User: The target is a DUF1048 domain-containing protein from Xanthobacter: MSSEMQERIARAIWESRNGKPAPDKYWAHQVKALRELADEFPEYPLGGDGVSDAFRDALAVMKAMREPTPEMEKTGDGFIDFGSDFTETWRAALDAEITLAEGGSRDRD
The starting design is a 71-residue minibinder: SDEEEAEWEIIAIRNNRNTLRRLRRYIREFEELAEKADGGGLSEEEKEEKKRLGRVIKRVSKLVFPFDLLD

Here is the predicted structure of the unmutated complex.
């Protein structure tokens, strides 16, 4: 059984790799089939492909995100100091790193 | 459309290369058990292994080629 966040990230990773949205029917089938095969036939591993790779990689992403960067901490602490709720604080901390990753600062003169 | 189906076939193949390698291995193992059955017979454990392996092959093939779901 996977967490909601793991599946959300896995689906995003899969779609990024394939350049295509995953149809709901296809995604649901693949997730169910992989789970059932792992449960019923643990002695016959499938190898790492597609949806299963995306789930494994999503978990690795989640673990890597466990430790905030100094920039995330600085931003989050500022929101906490002003009494912001958890949702606003979490989004602000992530936005600090997303903005850096999107690279807009090099376009300024 | 025919173009959409072709695109999905390419995606399926790319997404399942390692699983396809595993599937071919399981088919070879199934065939080895079938050949042993013809020659000297199978133990009860080997009979059960062959039966489960046949089910695995069928289920993994549907995972790799789920094109009925894209209609």
């Amino acid at each position: 059984m996977s967490s909601e966040m793991q599946e959300r990230i896995a689906r995003a990773i899969w779609e990024s790799r394939n350049g295509k949205p995953a149809p709901d029917k296809y995604w649901a089938h693949q997730v169910k089939a992989l789970r059932e095969l792992a449960d019923e036939f643990p002695e016959y591993p499938l190898g790492g492909d597609g949806v299963s790779d995306a789930f494994r990689d999503a978990l690795a992403v989640m673990k890597a995100m466990r430790e905030p960067t100094p920039e995330m901490e600085k931003t989050g602490d500022g929101f906490i100091d002003f009494g912001s709720d958890f949702t606003e604080t979490w989004r602000a901390a992530l936005d600090a790193e997303i903005t850096l990753a999107e690279g807009g600062s090099r376009d300024r003169d | 459309s025919d173009e959409e189906e072709a695109e999905w076939e390419i995606i399926a193949i790319r997404n399942n290369r390692n699983t396809l390698r595993r599937l071919r291995r399981y088919i070879r193992e199934f065939e080895e058990l079938a050949e042993k059955a013809d020659g000297g017979g199978l133990s009860e454990e080997e009979k059960e292994e062959k039966k489960r392996l046949g089910r695995v092959i069928k289920r993994v093939s549907k995972l790799v080629f789920p094109f009925d779901l894209l209609d």
Where do they meet?

Advisor: Binder helix 1 lies against target Trp14, Lys20 and Tyr26, helix 2 meets the target loop around Asp49, and helix 3 covers target Leu34, Leu37, Phe41 and Tyr44. Every structure and binding outcome here is a computational prediction, not a measurement.

User: What does Arg22Asp/Arg59Ile do to the binder?

Advisor: The modelled interface improves, making this the best design so far. In helix 3, Ile59 trades arginine's salt bridges to target Glu36 and Glu40 for packing against Ala33, Glu36, Leu37 and Phe41, a largely nonpolar patch that plausibly suits it. In helix 2, Asp22 adds a hydrogen bond to the backbone of target Gly47. Either substitution could be responsible.

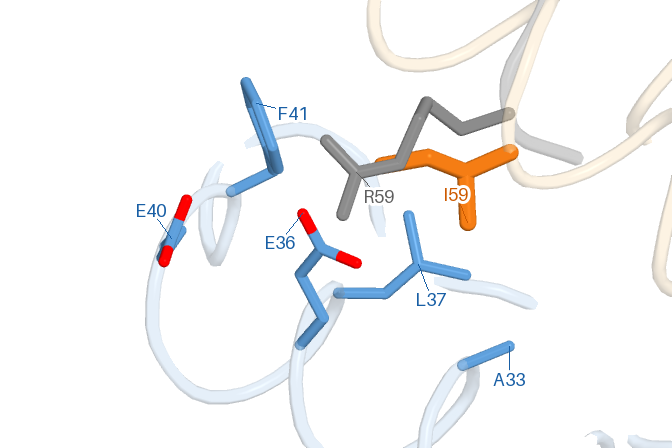
Arg59Ile near target Glu36, Leu37 and Phe41, with the old side chain gray, the new one orange and target residues blue. In every panel, a dashed line is a polar contact in that particular model; only those that persist from model to model count as bonds in the text.

User: And adding Leu63Ile/Leu70Ile?

Advisor: The ranking barely moves, so neither is kept. Ile63 still touches target Ala33 and Leu34, while Ile70, in the tail, gives up target Tyr26.

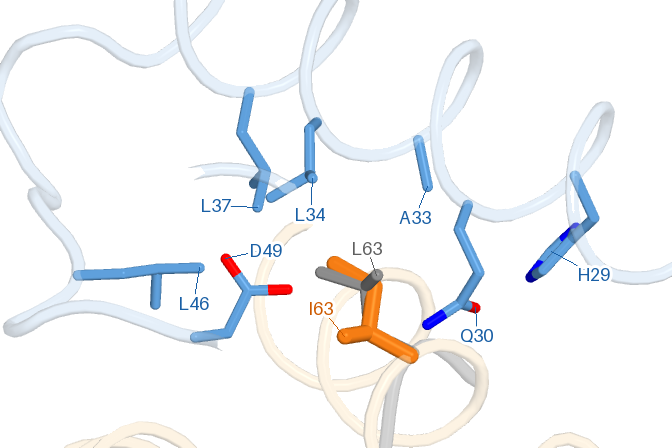
Leu63Ile beside target Gln30, Ala33 and Leu34.

User: What about Trp8Ile/Asn15Asp/Thr19Ala?

Advisor: The calculation favors it, and all three carry forward. The binder shifts, with Ile8 lying against target Pro23, Lys25 and Tyr26, where tryptophan meets Trp14 and Pro23. Asp15 keeps hydrogen bonds to target Trp14 and Gly50 and exchanges target Asn18 for Tyr26; a carboxylate can accept bonds from both aromatic side chains. Ala19 bonds through its backbone to target Asp49.

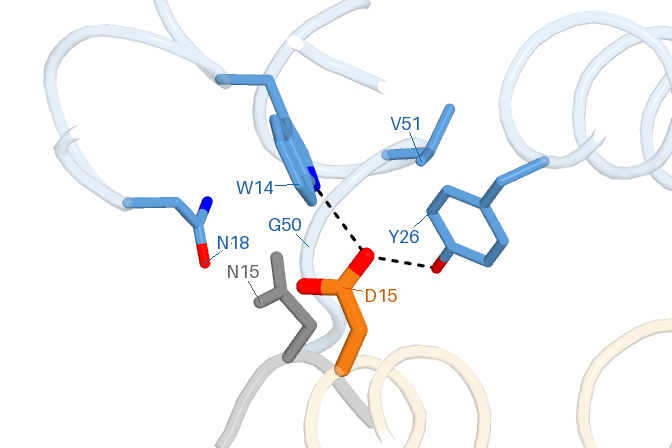
Asn15Asp among target Trp14, Asn18, Tyr26 and Gly50.

User: And Arg17Pro/Val56Leu/Leu70Ile/Asp71Gln?

Advisor: It ranks higher and becomes the best design so far. The contacts do not explain why: Pro17 loses a backbone hydrogen bond to target Asp49, Leu56 touches target Phe41 as valine does, and positions 70 and 71 still have no lasting partner.

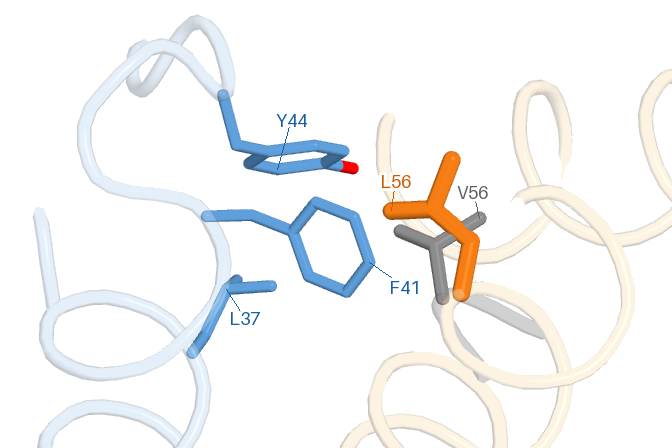
Val56Leu near target Leu37, Phe41 and Tyr44.

User: How does Ala19Val/Pro66Lys fare?

Advisor: It ranks lower and is dropped. Val19 preserves the backbone bond to target Asp49, but Lys66 loses proline's contact with target His29, which may loosen the tail.

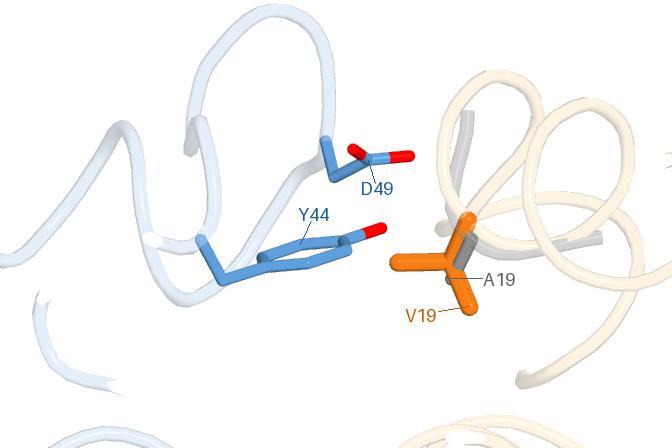
Ala19Val beside target Tyr44 and Asp49.

User: And Ala12Val/Asp22Ile/Val60Tyr?

Advisor: The modelled interface deteriorates sharply. Val12 still meets target Tyr26, but Ile22 cannot make aspartate's hydrogen bond to target Tyr44, and Tyr60 leaves that ring for target Leu37. A poorer hold on the ring may contribute.

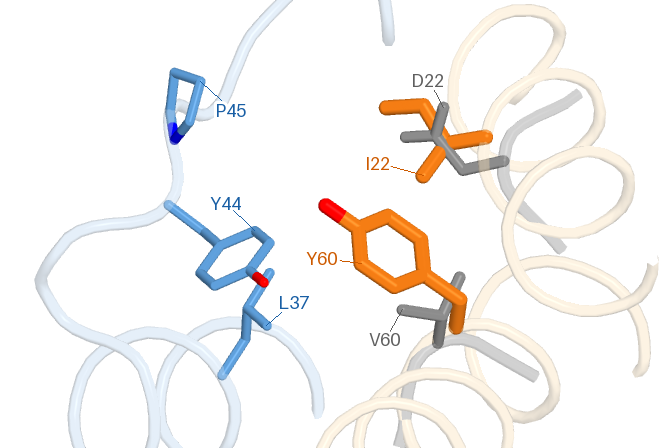
Val60Tyr and Asp22Ile around target Leu37 and Tyr44.

User: What about Glu4Pro/Arg55Lys/Ile59Thr/Leu63Phe?

Advisor: This is expected to reduce affinity. Thr59 hydrogen-bonds to target Glu40 but loses target Glu36, Phe63 additionally reaches target Leu37, and Lys55 stays on target Phe41. Pro4 might disturb helix 1, where neighboring Glu5 loses its salt bridge to target Lys25.

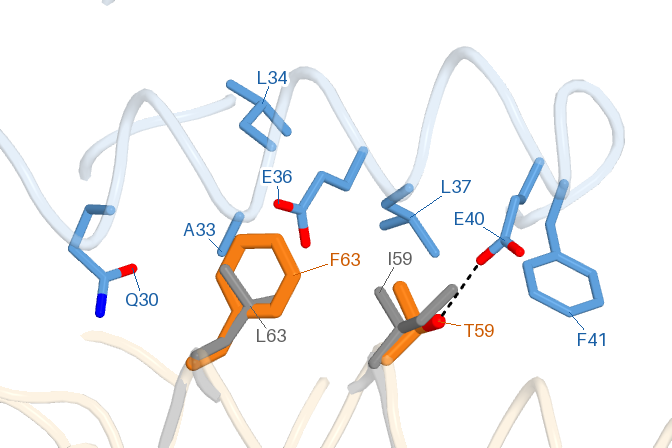
Ile59Thr and Leu63Phe facing target Leu34, Leu37 and Glu40.

User: And Arg52Ala/Arg55Lys/Ile59Val?

Advisor: It ranks about level and is not adopted. Ala52 only grazes target Phe41, but Lys55 holds that contact and Val59 retains target Glu36, Leu37 and Phe41, apparently preserving enough packing.

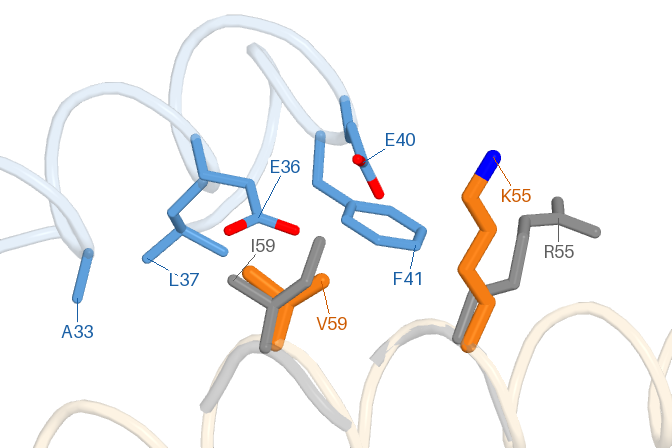
Ile59Val and Arg55Lys near target Glu36, Leu37 and Phe41.

User: What happens with Asn16Ala/Pro17Gln/Leu63Phe/Leu69Phe?

Advisor: The calculation strongly disfavors it. Ala16 loses asparagine's hydrogen bond to target Tyr26, and Gln17 finds no stable partner. Phe63 adds target Gln30 and Asp49, and Phe69 reaches target His29, but these gains seem not to compensate.

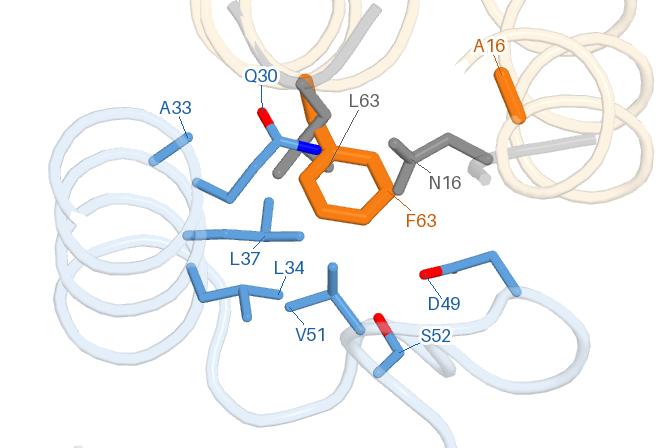
Leu63Phe and Asn16Ala with target Gln30, Leu34 and Asp49.

User: And Ile11Ala/Ala12Leu/Asp15Ala/Ile59Thr?

Advisor: It ranks far lower. Binder positions 11, 12 and 15 all disengage, giving up their packing and hydrogen bonds around target Trp14 and Tyr26, while Thr59 loses target Glu40 and Phe41. Both patches probably suffer.

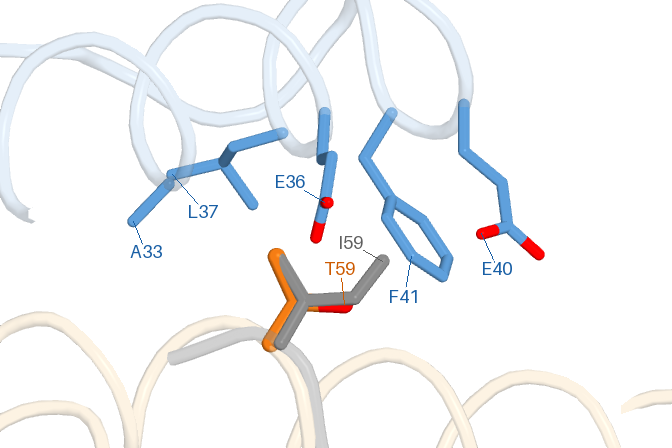
Ile59Thr beside target Glu36, Leu37 and Phe41.

User: What about Asp15Trp/Arg55Ile/Lys62Ala?

Advisor: Predicted affinity falls steeply. Trp15 touches target Tyr26 but makes none of aspartate's hydrogen bonds, suggesting that bulk is no replacement for them. Ala62 forfeits a salt bridge to target Glu36, while Ile55 remains against target Phe41.

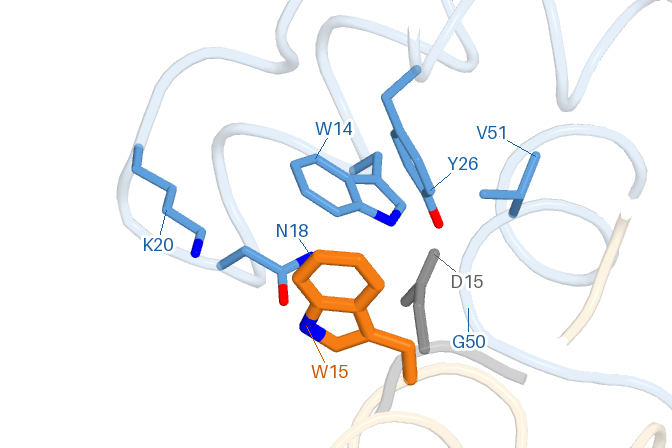
Asp15Trp among target Trp14, Tyr26 and Gly50.

User: And Arg55His/Val60Trp/Lys62Tyr?

Advisor: The modelled interface deteriorates greatly. His55 keeps target Phe41, and Tyr62 swaps the salt bridge for contacts with target His29 and Ala33. Trp60 spans target Leu37 and Tyr44, perhaps crowding out binder Asp22, which loses its bond to that tyrosine.

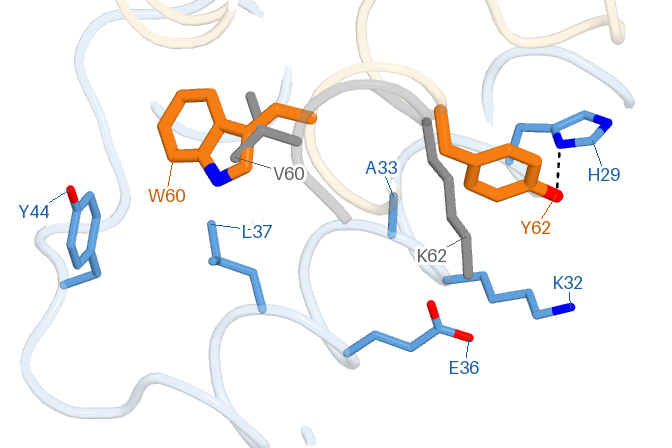
Lys62Tyr and Val60Trp near target His29, Leu37 and Tyr44.

User: How about Glu4Leu/Ile8Thr/Leu56Thr?

Advisor: This is disfavored by the calculation. The smaller, more polar Thr8 keeps target Tyr26 but loses target Pro23 and Lys25, a possible cause. Leu4 makes no lasting contact, and Thr56 still meets target Phe41.

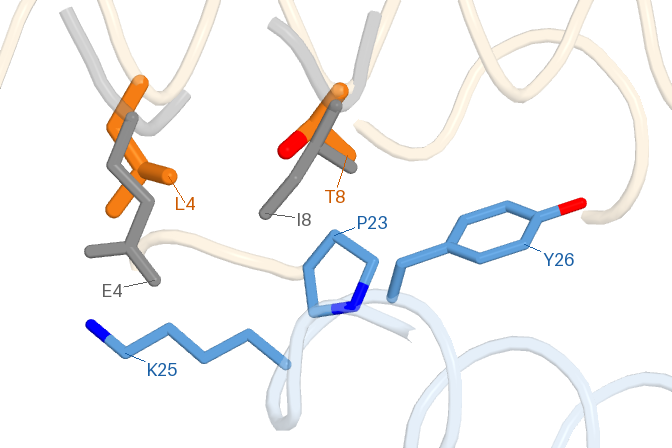
Ile8Thr and Glu4Leu beside target Pro23, Lys25 and Tyr26.

User: And Arg52Val/Leu56Tyr/Val60Thr/Lys62Val?

Advisor: The design ranks lower. Val52 and Tyr56 both leave target Phe41, with Tyr56 joining Thr60 against target Tyr44, and Val62 cannot form the salt bridge to target Glu36. Either loss could matter.

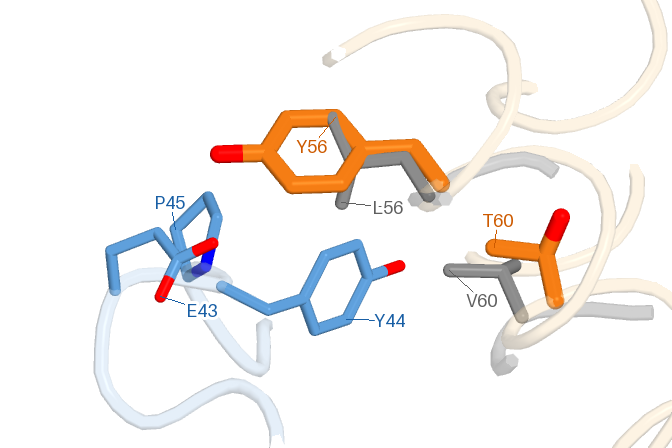
Leu56Tyr and Val60Thr near target Tyr44, with the old binder overlaid on the new pose.

User: What does Asp15Tyr/Asn18Leu do?

Advisor: It is expected to reduce affinity greatly. Both residues keep their own backbone bonds, but Tyr15 loses the hydrogen bonds to target Trp14 and Tyr26, and Leu18 the one to target Gly47. Short polar side chains seem to fit better here.

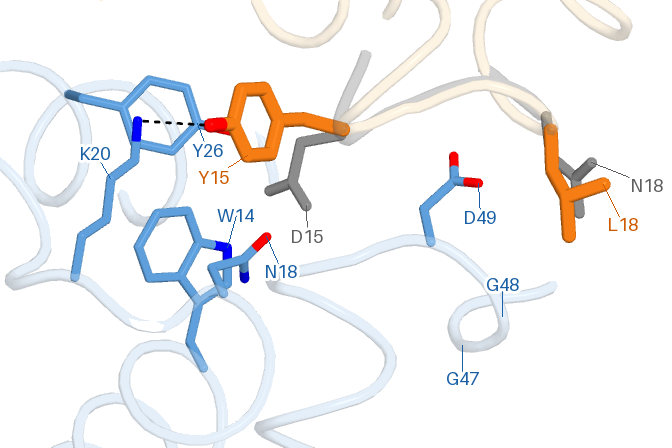
Asp15Tyr and Asn18Leu with target Trp14, Tyr26 and Gly47.

User: And Tyr26Phe/Leu63Ile?

Advisor: The calculation has no clear preference, so the best design so far stands. Binder Phe26 still rests on target Tyr44, suggesting the lost hydroxyl is dispensable. Ile63 only brushes leucine's partners, target Ala33 and Leu34.

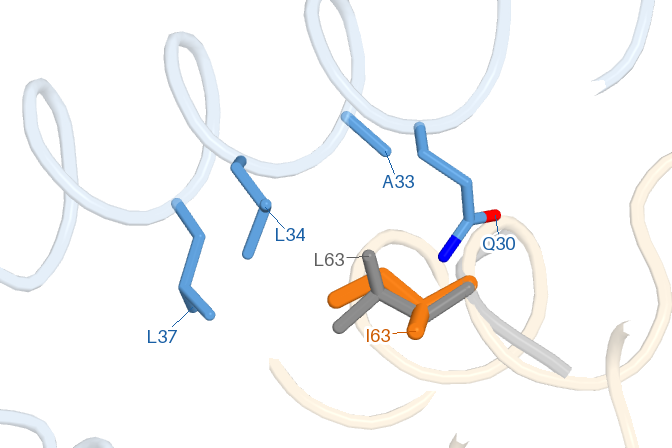
Leu63Ile facing target Ala33, Leu34 and Leu37.

User: What about Ala12Glu/Pro17Lys/Ile59Leu/Leu69Phe?

Advisor: The modelled interface deteriorates. Leu59 keeps isoleucine's partners, Lys17 gains a backbone bond to target Asp49, and Phe69 meets target His29. However, Glu12 loses target Tyr26 and helix 1 releases target Lys25, so a charge may fit poorly at position 12.

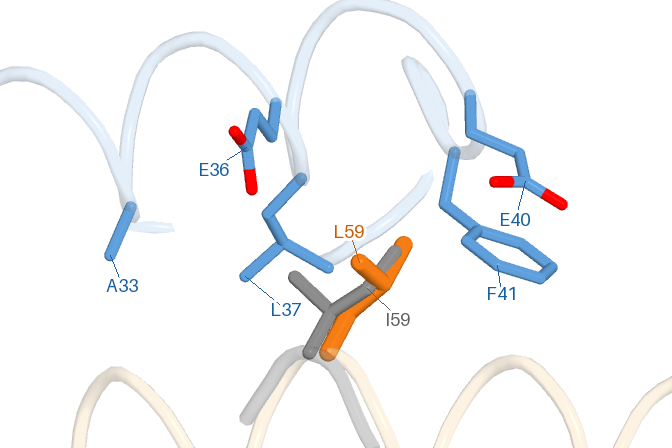
Ile59Leu against target Glu36, Leu37 and Phe41.

User: And Asp15Glu/Leu63Ile?

Advisor: It ranks lower. Glu15 keeps its bond to target Trp14, but both it and binder Asn16 lose theirs to target Tyr26. Ile63 trades its packing for a backbone bond to target Gln30. Since Leu63Ile appears in two neutral designs, glutamate's extra length is the likelier cause.

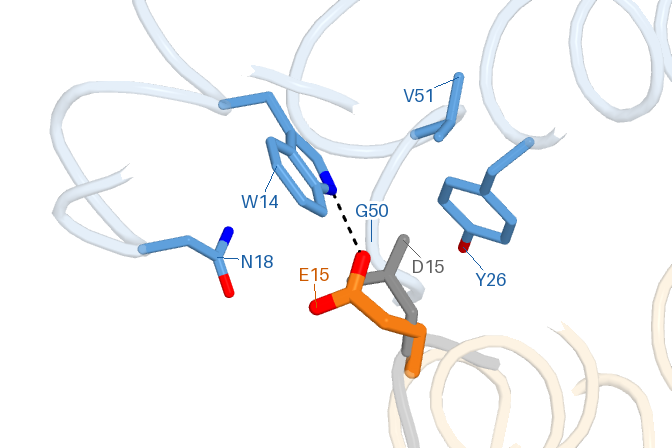
Asp15Glu among target Trp14, Tyr26 and Gly50.

User: How does Tyr26Val/Arg55Met/Lys62Phe/Leu63Val fare?

Advisor: The calculation disfavors it. Val26 loses target Tyr44 and Val63 only skims target Ala33 and Leu34, perhaps because valine is too short. Phe62 exchanges the salt bridge for contact with target His29, while Met55 keeps target Phe41.

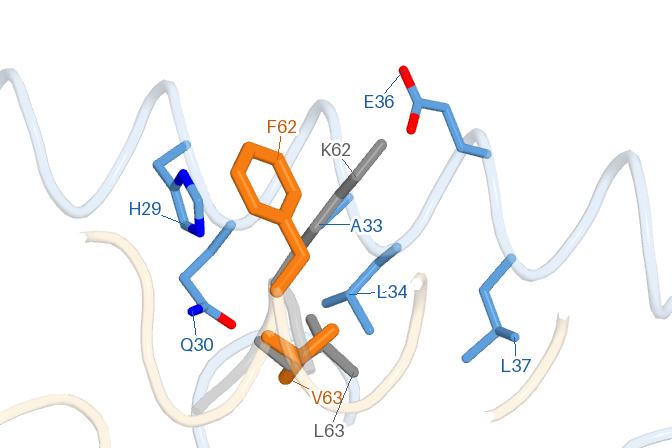
Leu63Val and Lys62Phe near target His29, Ala33 and Glu36.

User: Which design is best overall?

Advisor: The one combining Trp8Ile/Asn15Asp/Arg17Pro/Thr19Ala/Arg22Asp/Val56Leu/Arg59Ile/Leu70Ile/Asp71Gln: SDEEEAEIEIIAIRDNPNALRDLRRYIREFEELAEKADGGGLSEEEKEEKKRLGRLIKIVSKLVFPFDLIQ
It ranks far above the start, and its interface is predicted with confidence.

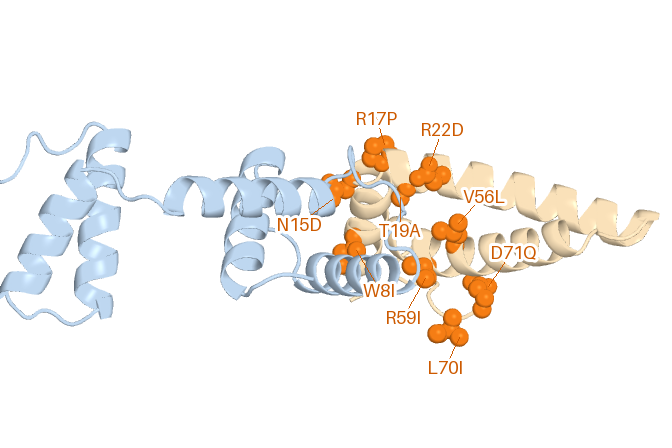
The final complex, with the target pale blue, the binder pale orange and side chains that differ from the start as orange spheres.

User: What does this target want from a binder?

Advisor: Because the substitutions come in groups, preferences at single positions are inferences. In helix 1, the predictions favor Asp15 bonding to target Trp14 and Tyr26, supported by nonpolar Ile8 and Ile11 and a small Ala12. They also favor short polar residues at binder positions 16, 18 and 22, bonding to target Tyr26, Gly47 and Tyr44 respectively, and an aromatic ring at binder position 26.

In helix 3, they favor aliphatic side chains at 56, 59, 60 and 63 over target Leu34, Leu37, Phe41 and Tyr44, with Lys62 pairing with target Glu36. They disfavor designs that replace Asp15, enlarge Ala12, put threonine at 59 or place a bulky aromatic at 60 or 63.